A tyrosine on a helix, with a leucine beside it and other hydrophobic side chains nearby, marks our site on an HsdM family class I SAM-dependent methyltransferase from Escherichia coli. The binder is an antibody Fv. Every structure and binding effect here comes from computation, not measurement.

Target: TKYDFILTNPPFGKKSGWDNIHIDTHYKGPNLDYYFLEHVIDSLAVNGKAAIILPERFLYDVSKECITLKDKIFQNYNLDCILSIPSGALLPYTAVKLCILFISNPGPTDRIFFYNLNNGEKYSRTNLSLINI

Starting antibody: VH: EVQLVESGGGLVQPGGSLRLSCAASGFTTDLFIIHWVRQAPGKGLEWVASILWFNLEKYYADSVKGRFTISADTSKNTAYLQMNSLRAEDTAVYYCARADVLLPYRGFDYWGQGTLVTVSS VL: DIQMTQSPSSLSASVGDRVTITCRASQSISNYLAWYQQKPGKAPKLLIYSASSLQSGVPSRFSGSRSGTDFTLTISSLQPEDFATYYCQQTSSPTTYTFGQGTKVEIK

Folding the sequences together gives this model.
Amino acid sequence: TKYDFILTNPPFGKKSGWDNIHIDTHYKGPNLDYYFLEHVIDSLAVNGKAAIILPERFLYDVSKECITLKDKIFQNYNLDCILSIPSGALLPYTAVKLCILFISNPGPTDRIFFYNLNNGEKYSRTNLSLINI
Amino acid sequence: EVQLVESGGGLVQPGGSLRLSCAASGFTTDLFIIHWVRQAPGKGLEWVASILWFNLEKYYADSVKGRFTISADTSKNTAYLQMNSLRAEDTAVYYCARADVLLPYRGFDYWGQGTLVTVSS
Amino acid sequence: DIQMTQSPSSLSASVGDRVTITCRASQSISNYLAWYQQKPGKAPKLLIYSASSLQSGVPSRFSGSRSGTDFTLTISSLQPEDFATYYCQQTSSPTTYTFGQGTKVEIK
Repeated sequence: TKYDFILTNPPFGKKSGWDNIHIDTHYKGPNLDYYFLEHVIDSLAVNGKAAIILPERFLYDVSKECITLKDKIFQNYNLDCILSIPSGALLPYTAVKLCILFISNPGPTDRIFFYNLNNGEKYSRTNLSLINI
Repeated sequence: EVQLVESGGGLVQPGGSLRLSCAASGFTTDLFIIHWVRQAPGKGLEWVASILWFNLEKYYADSVKGRFTISADTSKNTAYLQMNSLRAEDTAVYYCARADVLLPYRGFDYWGQGTLVTVSS
Repeated sequence: DIQMTQSPSSLSASVGDRVTITCRASQSISNYLAWYQQKPGKAPKLLIYSASSLQSGVPSRFSGSRSGTDFTLTISSLQPEDFATYYCQQTSSPTTYTFGQGTKVEIK
């Protein structure tokens, strides 16, 4: 089933801790949140939009499995915006440094607006960046 | 625009130490990787070390593990390569280069002009 | 451990010739391969990424292709400024980058 809008805060952690969850993805790595990310983009209808919360680790993850997933997203979907959330913003729920990805169907991704909210210290006029793909 | 400038090369004796610097400018985000790549005289390119700018995670080629240390001072937009226990085979031009951390499979899109390190008695 | 084998090690060609350089990966790297040009005394310059995508500012006479683990750089009509050494690089793992040994292109 395809959706026009998806908003999700998926479970994080290792796939091995979720053996009873069936998610049909090309991603086969250890990070459960990346299974949900691929499922989200596969579930977008034409002109569909998604917002998904992920650990900020996704931005820095250079594993082969993550690179393949990133390449799929950039080639087929529009990663419109990445919003980096300040440390501790979701305490006590989680201490993990988070970001929100805003994705629309279809792609490709040309440019990404990167929004870095203050890391809990102070507001800055240079929190917005443009990333060319 | 994006510019990388290496410095710190020179002549050093075997067993000696040397620190290279890579001054970066023109970057609009911290979402990049800095690499050191060396080229021995008349030879090809050899990747040496990498540092992910945003989280400072580091990677090393087996040939330099335990002897070389990559680091960064983000306040100065400068990466460093500390080279200890230098050997004759470490003689090379050392380049710093950049890749996008989101698109690391696109290779190294910016390079400095290199700095020569000569390890000789 | 991924090895990149380039051939030939050198070649001579005339202006206007079609030049082909090959690179073979020791295992599958998908399309994650880059080509660089290096002129004497200069740093390498990225020409092609993802096997066939042309880097901005690179002339259209350069092209890349893939067949399995074999990759090809083609210069459709060699120009005098194309005298250089060319390197392939596997980019499938950013923590274990491997370059080919290089191909020197000399103008007759």

Antibody residues carry HC or LC for heavy or light chain, numbered sequentially along each; unprefixed residues are the target's. At the outset, CDR-H2 meets Tyr60, CDR-H1 meets strand residues Phe114 and Ile131, and CDR-H3 reaches from helical Leu59, Ile67 and Phe74 to Ile133. Each design is compared with the working design, the best so far.

Problem: Would you keep the HC L52H design or drop it?

Solution: Drop it; predicted binding suffers. In CDR-H2, HC Leu52 only grazes Tyr60 and Val62. Histidine settles against Val62, but HC Tyr105 loses its packing on Asp71. A polar ring may suit this hydrophobic spot poorly.

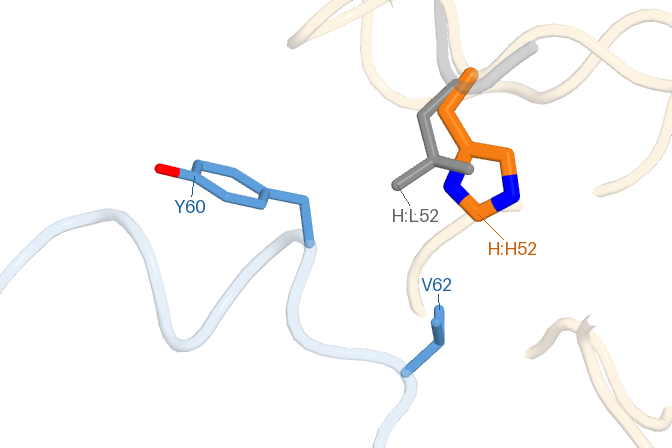
HC L52H near Tyr60 and Val62, with the old side chain gray, the new one orange and target residues blue. Throughout, dashed lines are the polar contacts of just the one model drawn; the description keeps to bonds found in a majority of the models.

Problem: Is HC V101W/L103I a stronger binder, a weaker one, or no different?

Solution: About the same, by prediction, so neither mutation stays. In CDR-H3, tryptophan extends valine's Tyr60 contact to Leu59 and Phe114, while isoleucine keeps leucine's hold on Phe74 and Ile133. However, HC Leu31 leaves Phe114 and HC Thr28 loses its backbone hydrogen bond to Ser129. Gains and losses plausibly cancel.

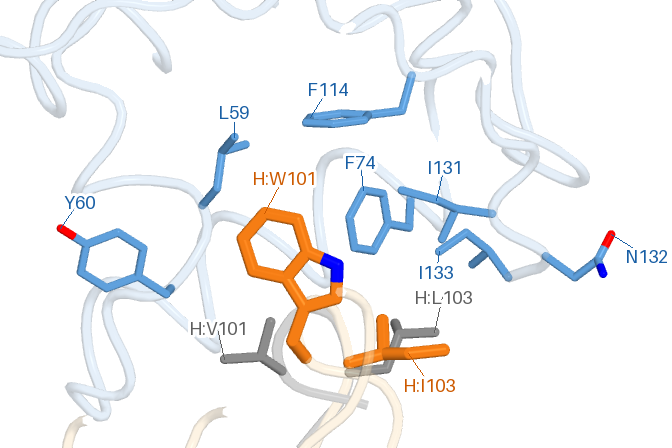
HC V101W/L103I with Leu59, Tyr60, Phe74, Phe114 and Ile133.

Problem: Is binding preserved with HC L102D?

Solution: No, it is predicted to fall sharply. HC Leu102 rests on Leu59 and Ile131; with aspartate, the antibody cannot be placed reliably. Burying a carboxylate among hydrocarbons probably costs water contacts that nothing replaces.

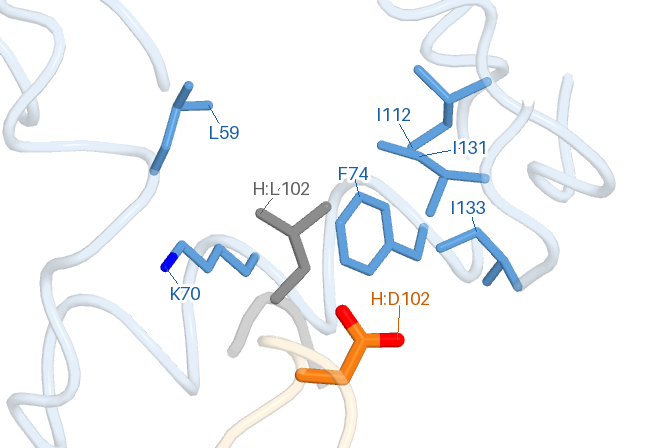
HC L102D, laid onto the earlier design's pose, with Leu59, Phe74 and Ile131.

Problem: Would you keep HC V101R/L103E with LC S93N?

Solution: Drop it; predicted binding suffers badly, and no dependable pose emerges. Charges replace the side chains that lay against Tyr60, Phe74 and Ile133, a likely mismatch. LC Ser93 had no stable contact, but we cannot divide the blame.

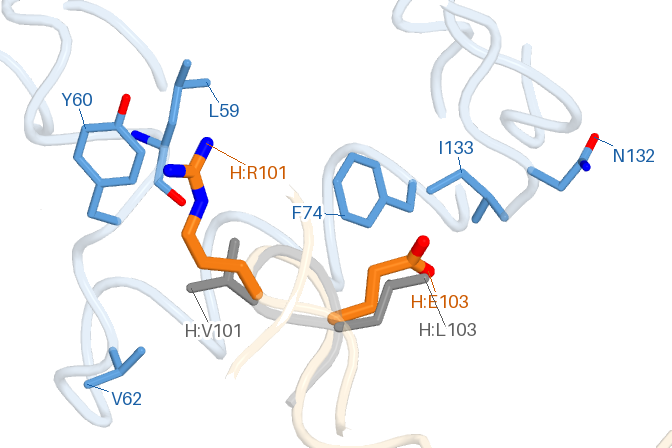
HC V101R/L103E, laid onto the earlier design's pose, with Tyr60, Phe74 and Ile133.

Problem: Stronger, weaker or unchanged: where does HC V101I/L102K with LC P94L belong?

Solution: Much weaker, by prediction, with the pose uncertain. Lysine brings charge to Leu59 and Ile131, as aspartate did. It is a reasonable suspect, though the side chain facing Tyr60 also grows, and CDR-L3 loses the proline resting on Val62 and Ile67.

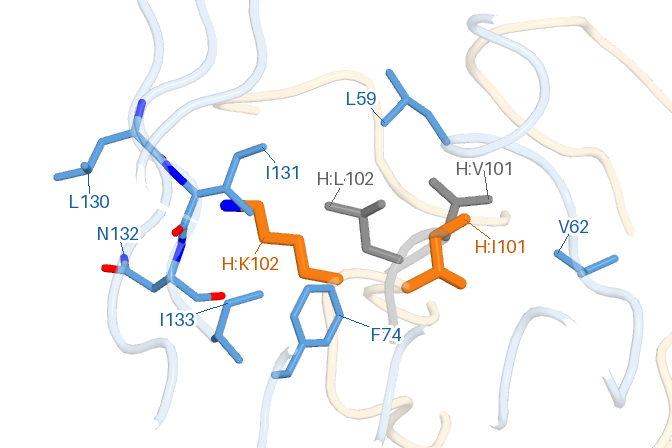
HC V101I/L102K, laid onto the earlier design's pose, with Leu59, Val62 and Ile131.

Problem: Does binding survive HC L31R?

Solution: Predicted binding is reduced. Arginine retains this CDR-H1 leucine's packing on Phe114 and Ile131, reaches Ser129 and hydrogen-bonds to the Leu130 backbone. Yet the pose shifts and HC Thr28 loses its bond to Ser129. The new bond apparently fails to repay the disturbance.

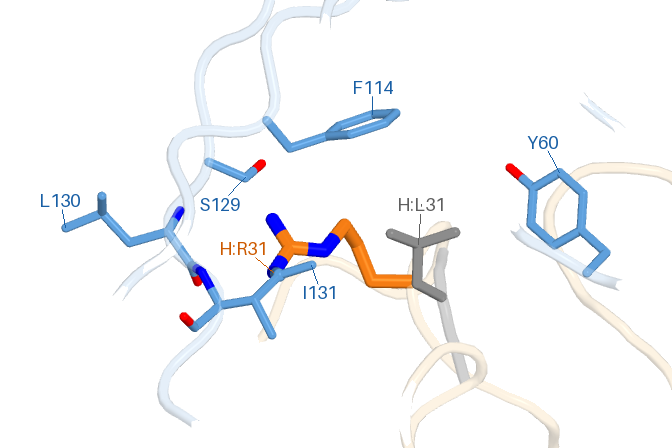
HC L31R with Phe114, Ser129, Leu130 and Ile131.

Problem: Keep or drop HC D100R?

Solution: Keep it; predicted binding improves, making this the working design. In CDR-H3, aspartate merely brushes Ile131 and Asn132, whereas arginine hydrogen-bonds to the Asn132 backbone. Its length and hydrogen-bond donors probably let it reach a carbonyl that aspartate cannot use.

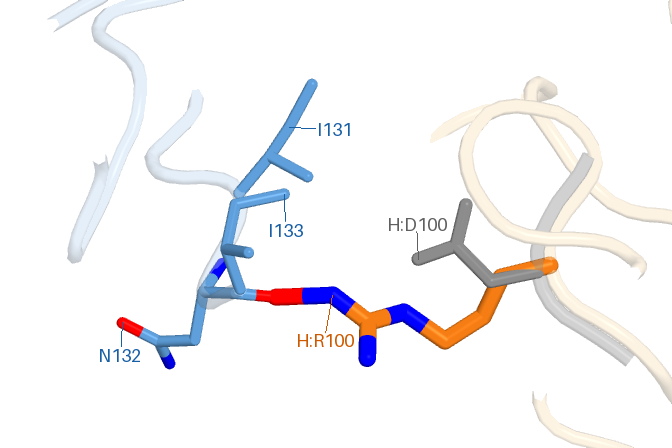
HC D100R with Ile131, Asn132 and Ile133.

Problem: Would you sort HC T28V/L102I/Y105R as stronger, weaker or unchanged?

Solution: Far weaker, in the prediction. HC residue 28 skims Ser129 either way. HC Ile102 keeps Phe74 and meets Lys70, but gives up Leu59 and Ile131. HC Arg105 stays on Ile67 and trades tyrosine's hydrogen bond and packing at Asp71 for a salt bridge, while HC Pro104 leaves Val62. Lost hydrophobic packing may outweigh that charge pair.

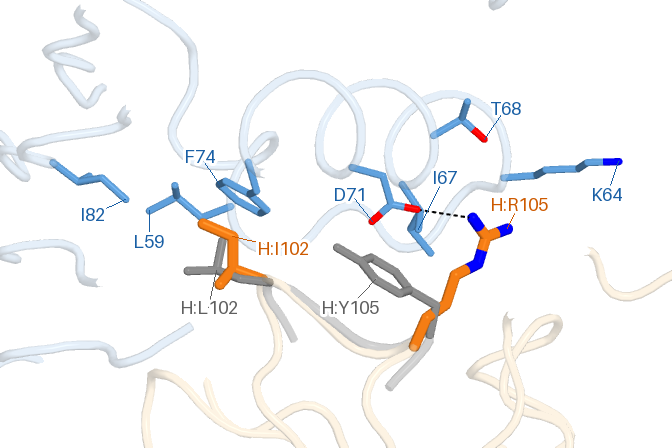
HC L102I/Y105R with Leu59, Ile67, Asp71 and Phe74.

Problem: Is binding preserved with HC T29S/L31V?

Solution: No, the predicted loss is large. HC Thr29 packs against Ile131, whereas serine, a methyl group smaller, only brushes Ser129. HC Val31 still meets Phe114 and Ile131. Shrinking both side chains may leave this strand surface too loosely covered.

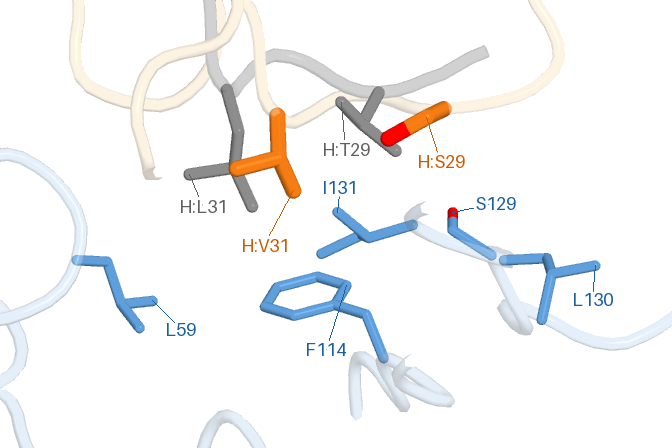
HC T29S/L31V with Phe114, Ser129 and Ile131.

Problem: Would you keep LC T91I?

Solution: Drop it; computed binding worsens. Neither side chain at this CDR-L3 position touches the target steadily, yet HC Asn55 loses packing on Tyr60 and HC Tyr105 on Asp71. The effect is presumably indirect.

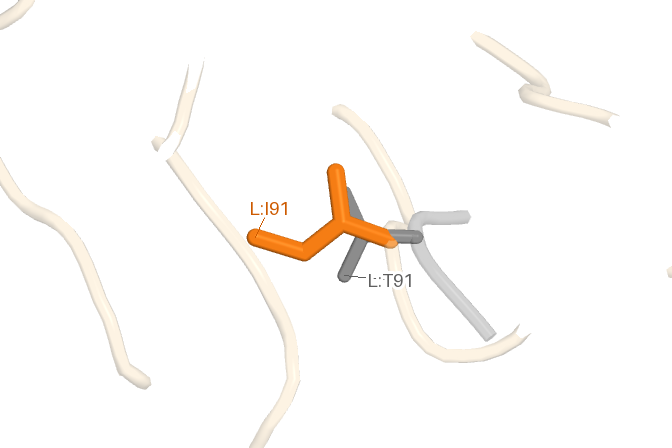
LC T91I, with no target residue close enough to draw.

Problem: Is LC S93N stronger, weaker or unchanged?

Solution: Weaker, by prediction. Neither serine nor asparagine makes lasting contact from CDR-L3. HC Pro104 comes off Val62, but the contacts do not reveal why.

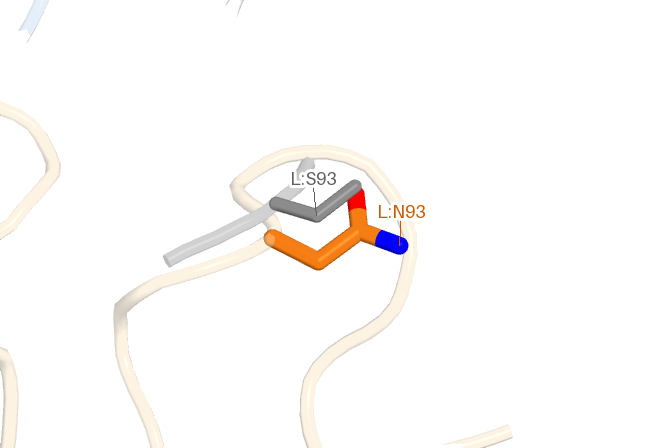
LC S93N, with no target residue within drawing range.

Problem: Does binding hold up with HC L31I?

Solution: No, it is predicted to decline. Isoleucine meets Phe114 and Ile131 just as leucine does, although the pose shifts. The contacts alone leave the loss unexplained.

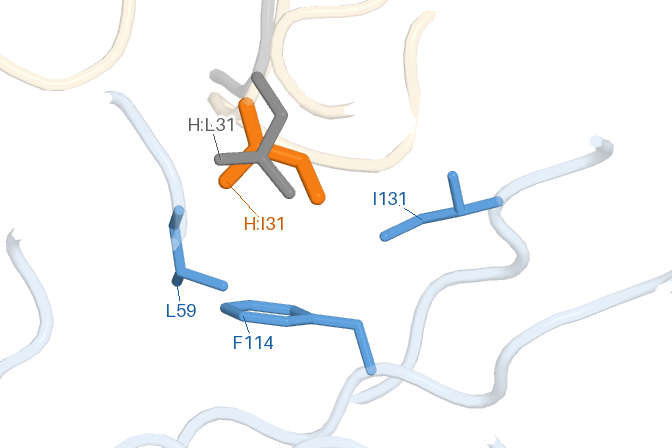
HC L31I with Leu59, Phe114 and Ile131.

Problem: Keep or drop HC L56G/L103F with LC T91I?

Solution: Keep it; predicted binding improves, and all three mutations enter the working design. HC Phe103 inherits leucine's contacts with Phe74 and Ile133, where a broad aromatic ring plausibly fits well. HC residue 56 has no steady contact before or after, and LC Ile91 now grazes Val62.

The pose moves: HC Asp30 hydrogen-bonds to Asn116, HC Leu31 reaches Ser129, and the HC Leu102 backbone bonds to Lys70. Meanwhile HC Asn55 loses packing on Tyr60, HC Pro104 leaves Ile67, and HC Tyr105 loses its bond to Asp71. Credit belongs to the combination, especially as LC T91I alone was unfavorable.

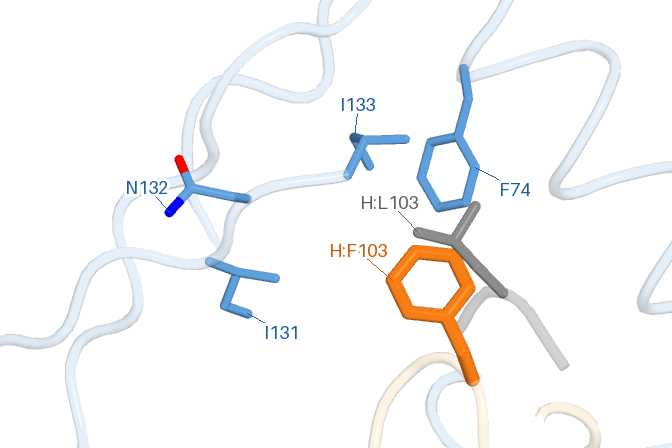
HC L103F with Phe74, Ile131, Asn132 and Ile133.

Problem: Where does HC L31I/L52V fall: stronger, weaker or unchanged?

Solution: Stronger, by prediction, and it becomes the working design. HC Ile31 keeps Phe114, Ser129 and Ile131, HC Val52 keeps Tyr60, and HC Asn55 gains packing on Lys97. Both replacements remain hydrophobic, suiting those surfaces. HC L31I alone hurt earlier, so either valine or the altered background may make the difference.

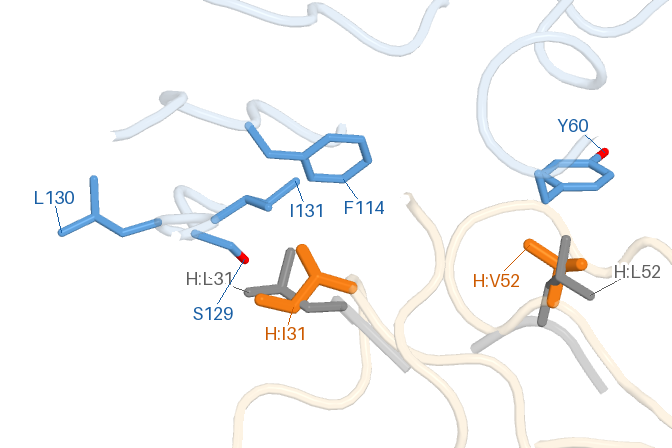
HC L31I/L52V with Tyr60, Phe114, Ser129 and Ile131.

Problem: Is binding preserved with HC I33F/V52M/F54T?

Solution: No, predicted binding drops steeply. HC Phe54 spans Glu56, Leu59, Tyr60, Ser84 and Phe114; threonine retains only Phe114, adding a backbone hydrogen bond to Asn116. HC Phe33 packs on Tyr60, which isoleucine only brushed, but HC Met52 loosens there. HC Val101 gains Leu59, while HC Asp30 releases Asn116 and HC Asn55 loses its bond to Tyr60. Removing the CDR-H2 ring is the likeliest cause, though it is not isolated.

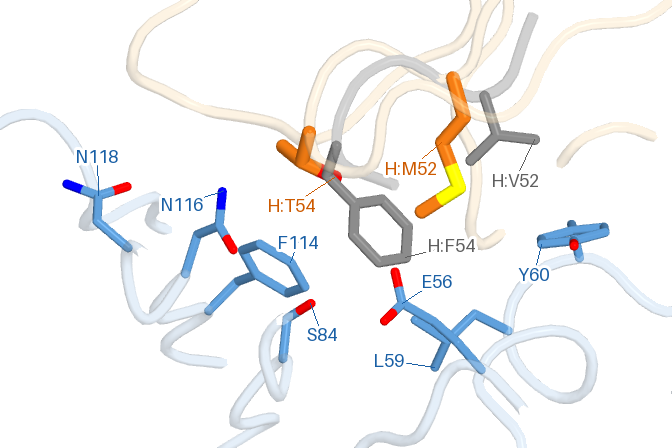
HC V52M/F54T with Glu56, Leu59, Tyr60, Ser84, Phe114 and Asn116.

Problem: Would you keep HC D30T/R100N with LC P94H?

Solution: Drop it; predicted binding weakens. HC Thr30 bonds to Ser129 instead of Asn116, and the shorter HC Asn100 forfeits the Asn132 backbone bond, only skimming Ile131. LC His94 packs on Tyr60, where proline merely brushed Val62, but HC Leu102 loses packing on Lys70 and Phe74. The new contacts seem insufficient compensation.

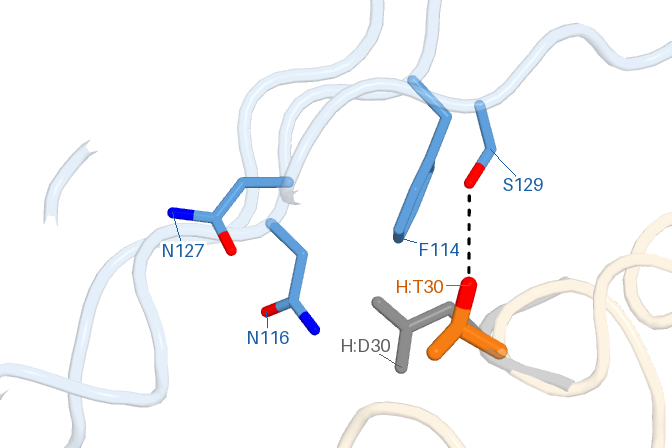
HC D30T with Phe114, Asn116 and Ser129.

The best design overall carries HC L31I/L52V/L56G/D100R/L103F and LC T91I. It is predicted to bind far better than the start, with a confidently modelled interface.

Final antibody: VH: EVQLVESGGGLVQPGGSLRLSCAASGFTTDIFIIHWVRQAPGKGLEWVASIVWFNGEKYYADSVKGRFTISADTSKNTAYLQMNSLRAEDTAVYYCARARVLFPYRGFDYWGQGTLVTVSS VL: DIQMTQSPSSLSASVGDRVTITCRASQSISNYLAWYQQKPGKAPKLLIYSASSLQSGVPSRFSGSRSGTDFTLTISSLQPEDFATYYCQQISSPTTYTFGQGTKVEIK

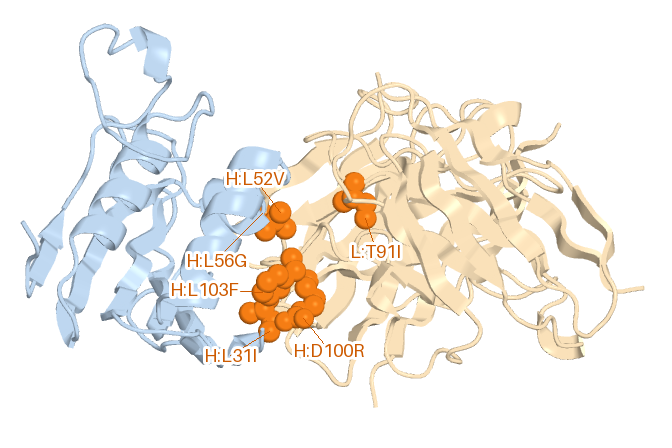
The final complex, target pale blue and antibody pale orange, with side chains that differ from the start as orange spheres.

What does this target want? The predictions favor hydrophobic coverage led by the heavy chain. HC 102 suits leucine, which lies against Leu59, Lys70, Phe74, Ile82 and Ile131. HC 103 suits a sizeable hydrophobe on Phe74 and Ile133, and HC 54 an aromatic ring between Tyr60 and Phe114. Aliphatic side chains at HC 52 and 101 cover Tyr60, another at HC 31 covers Phe114 and Ile131, and HC Tyr105 and LC Tyr32 meet Ile67.

Around that core, the predictions favor polar groups that reach a partner: HC Arg100 to the Asn132 backbone, HC Asp30 to Asn116, and HC Asn55 to Glu56 and Tyr60. They argue against charges at HC 101 to 103, above all 102, against shrinking HC 29 and 31 together, and against trading broad packing for an isolated polar bond. Even mutations that look harmless need judging alongside their neighbors.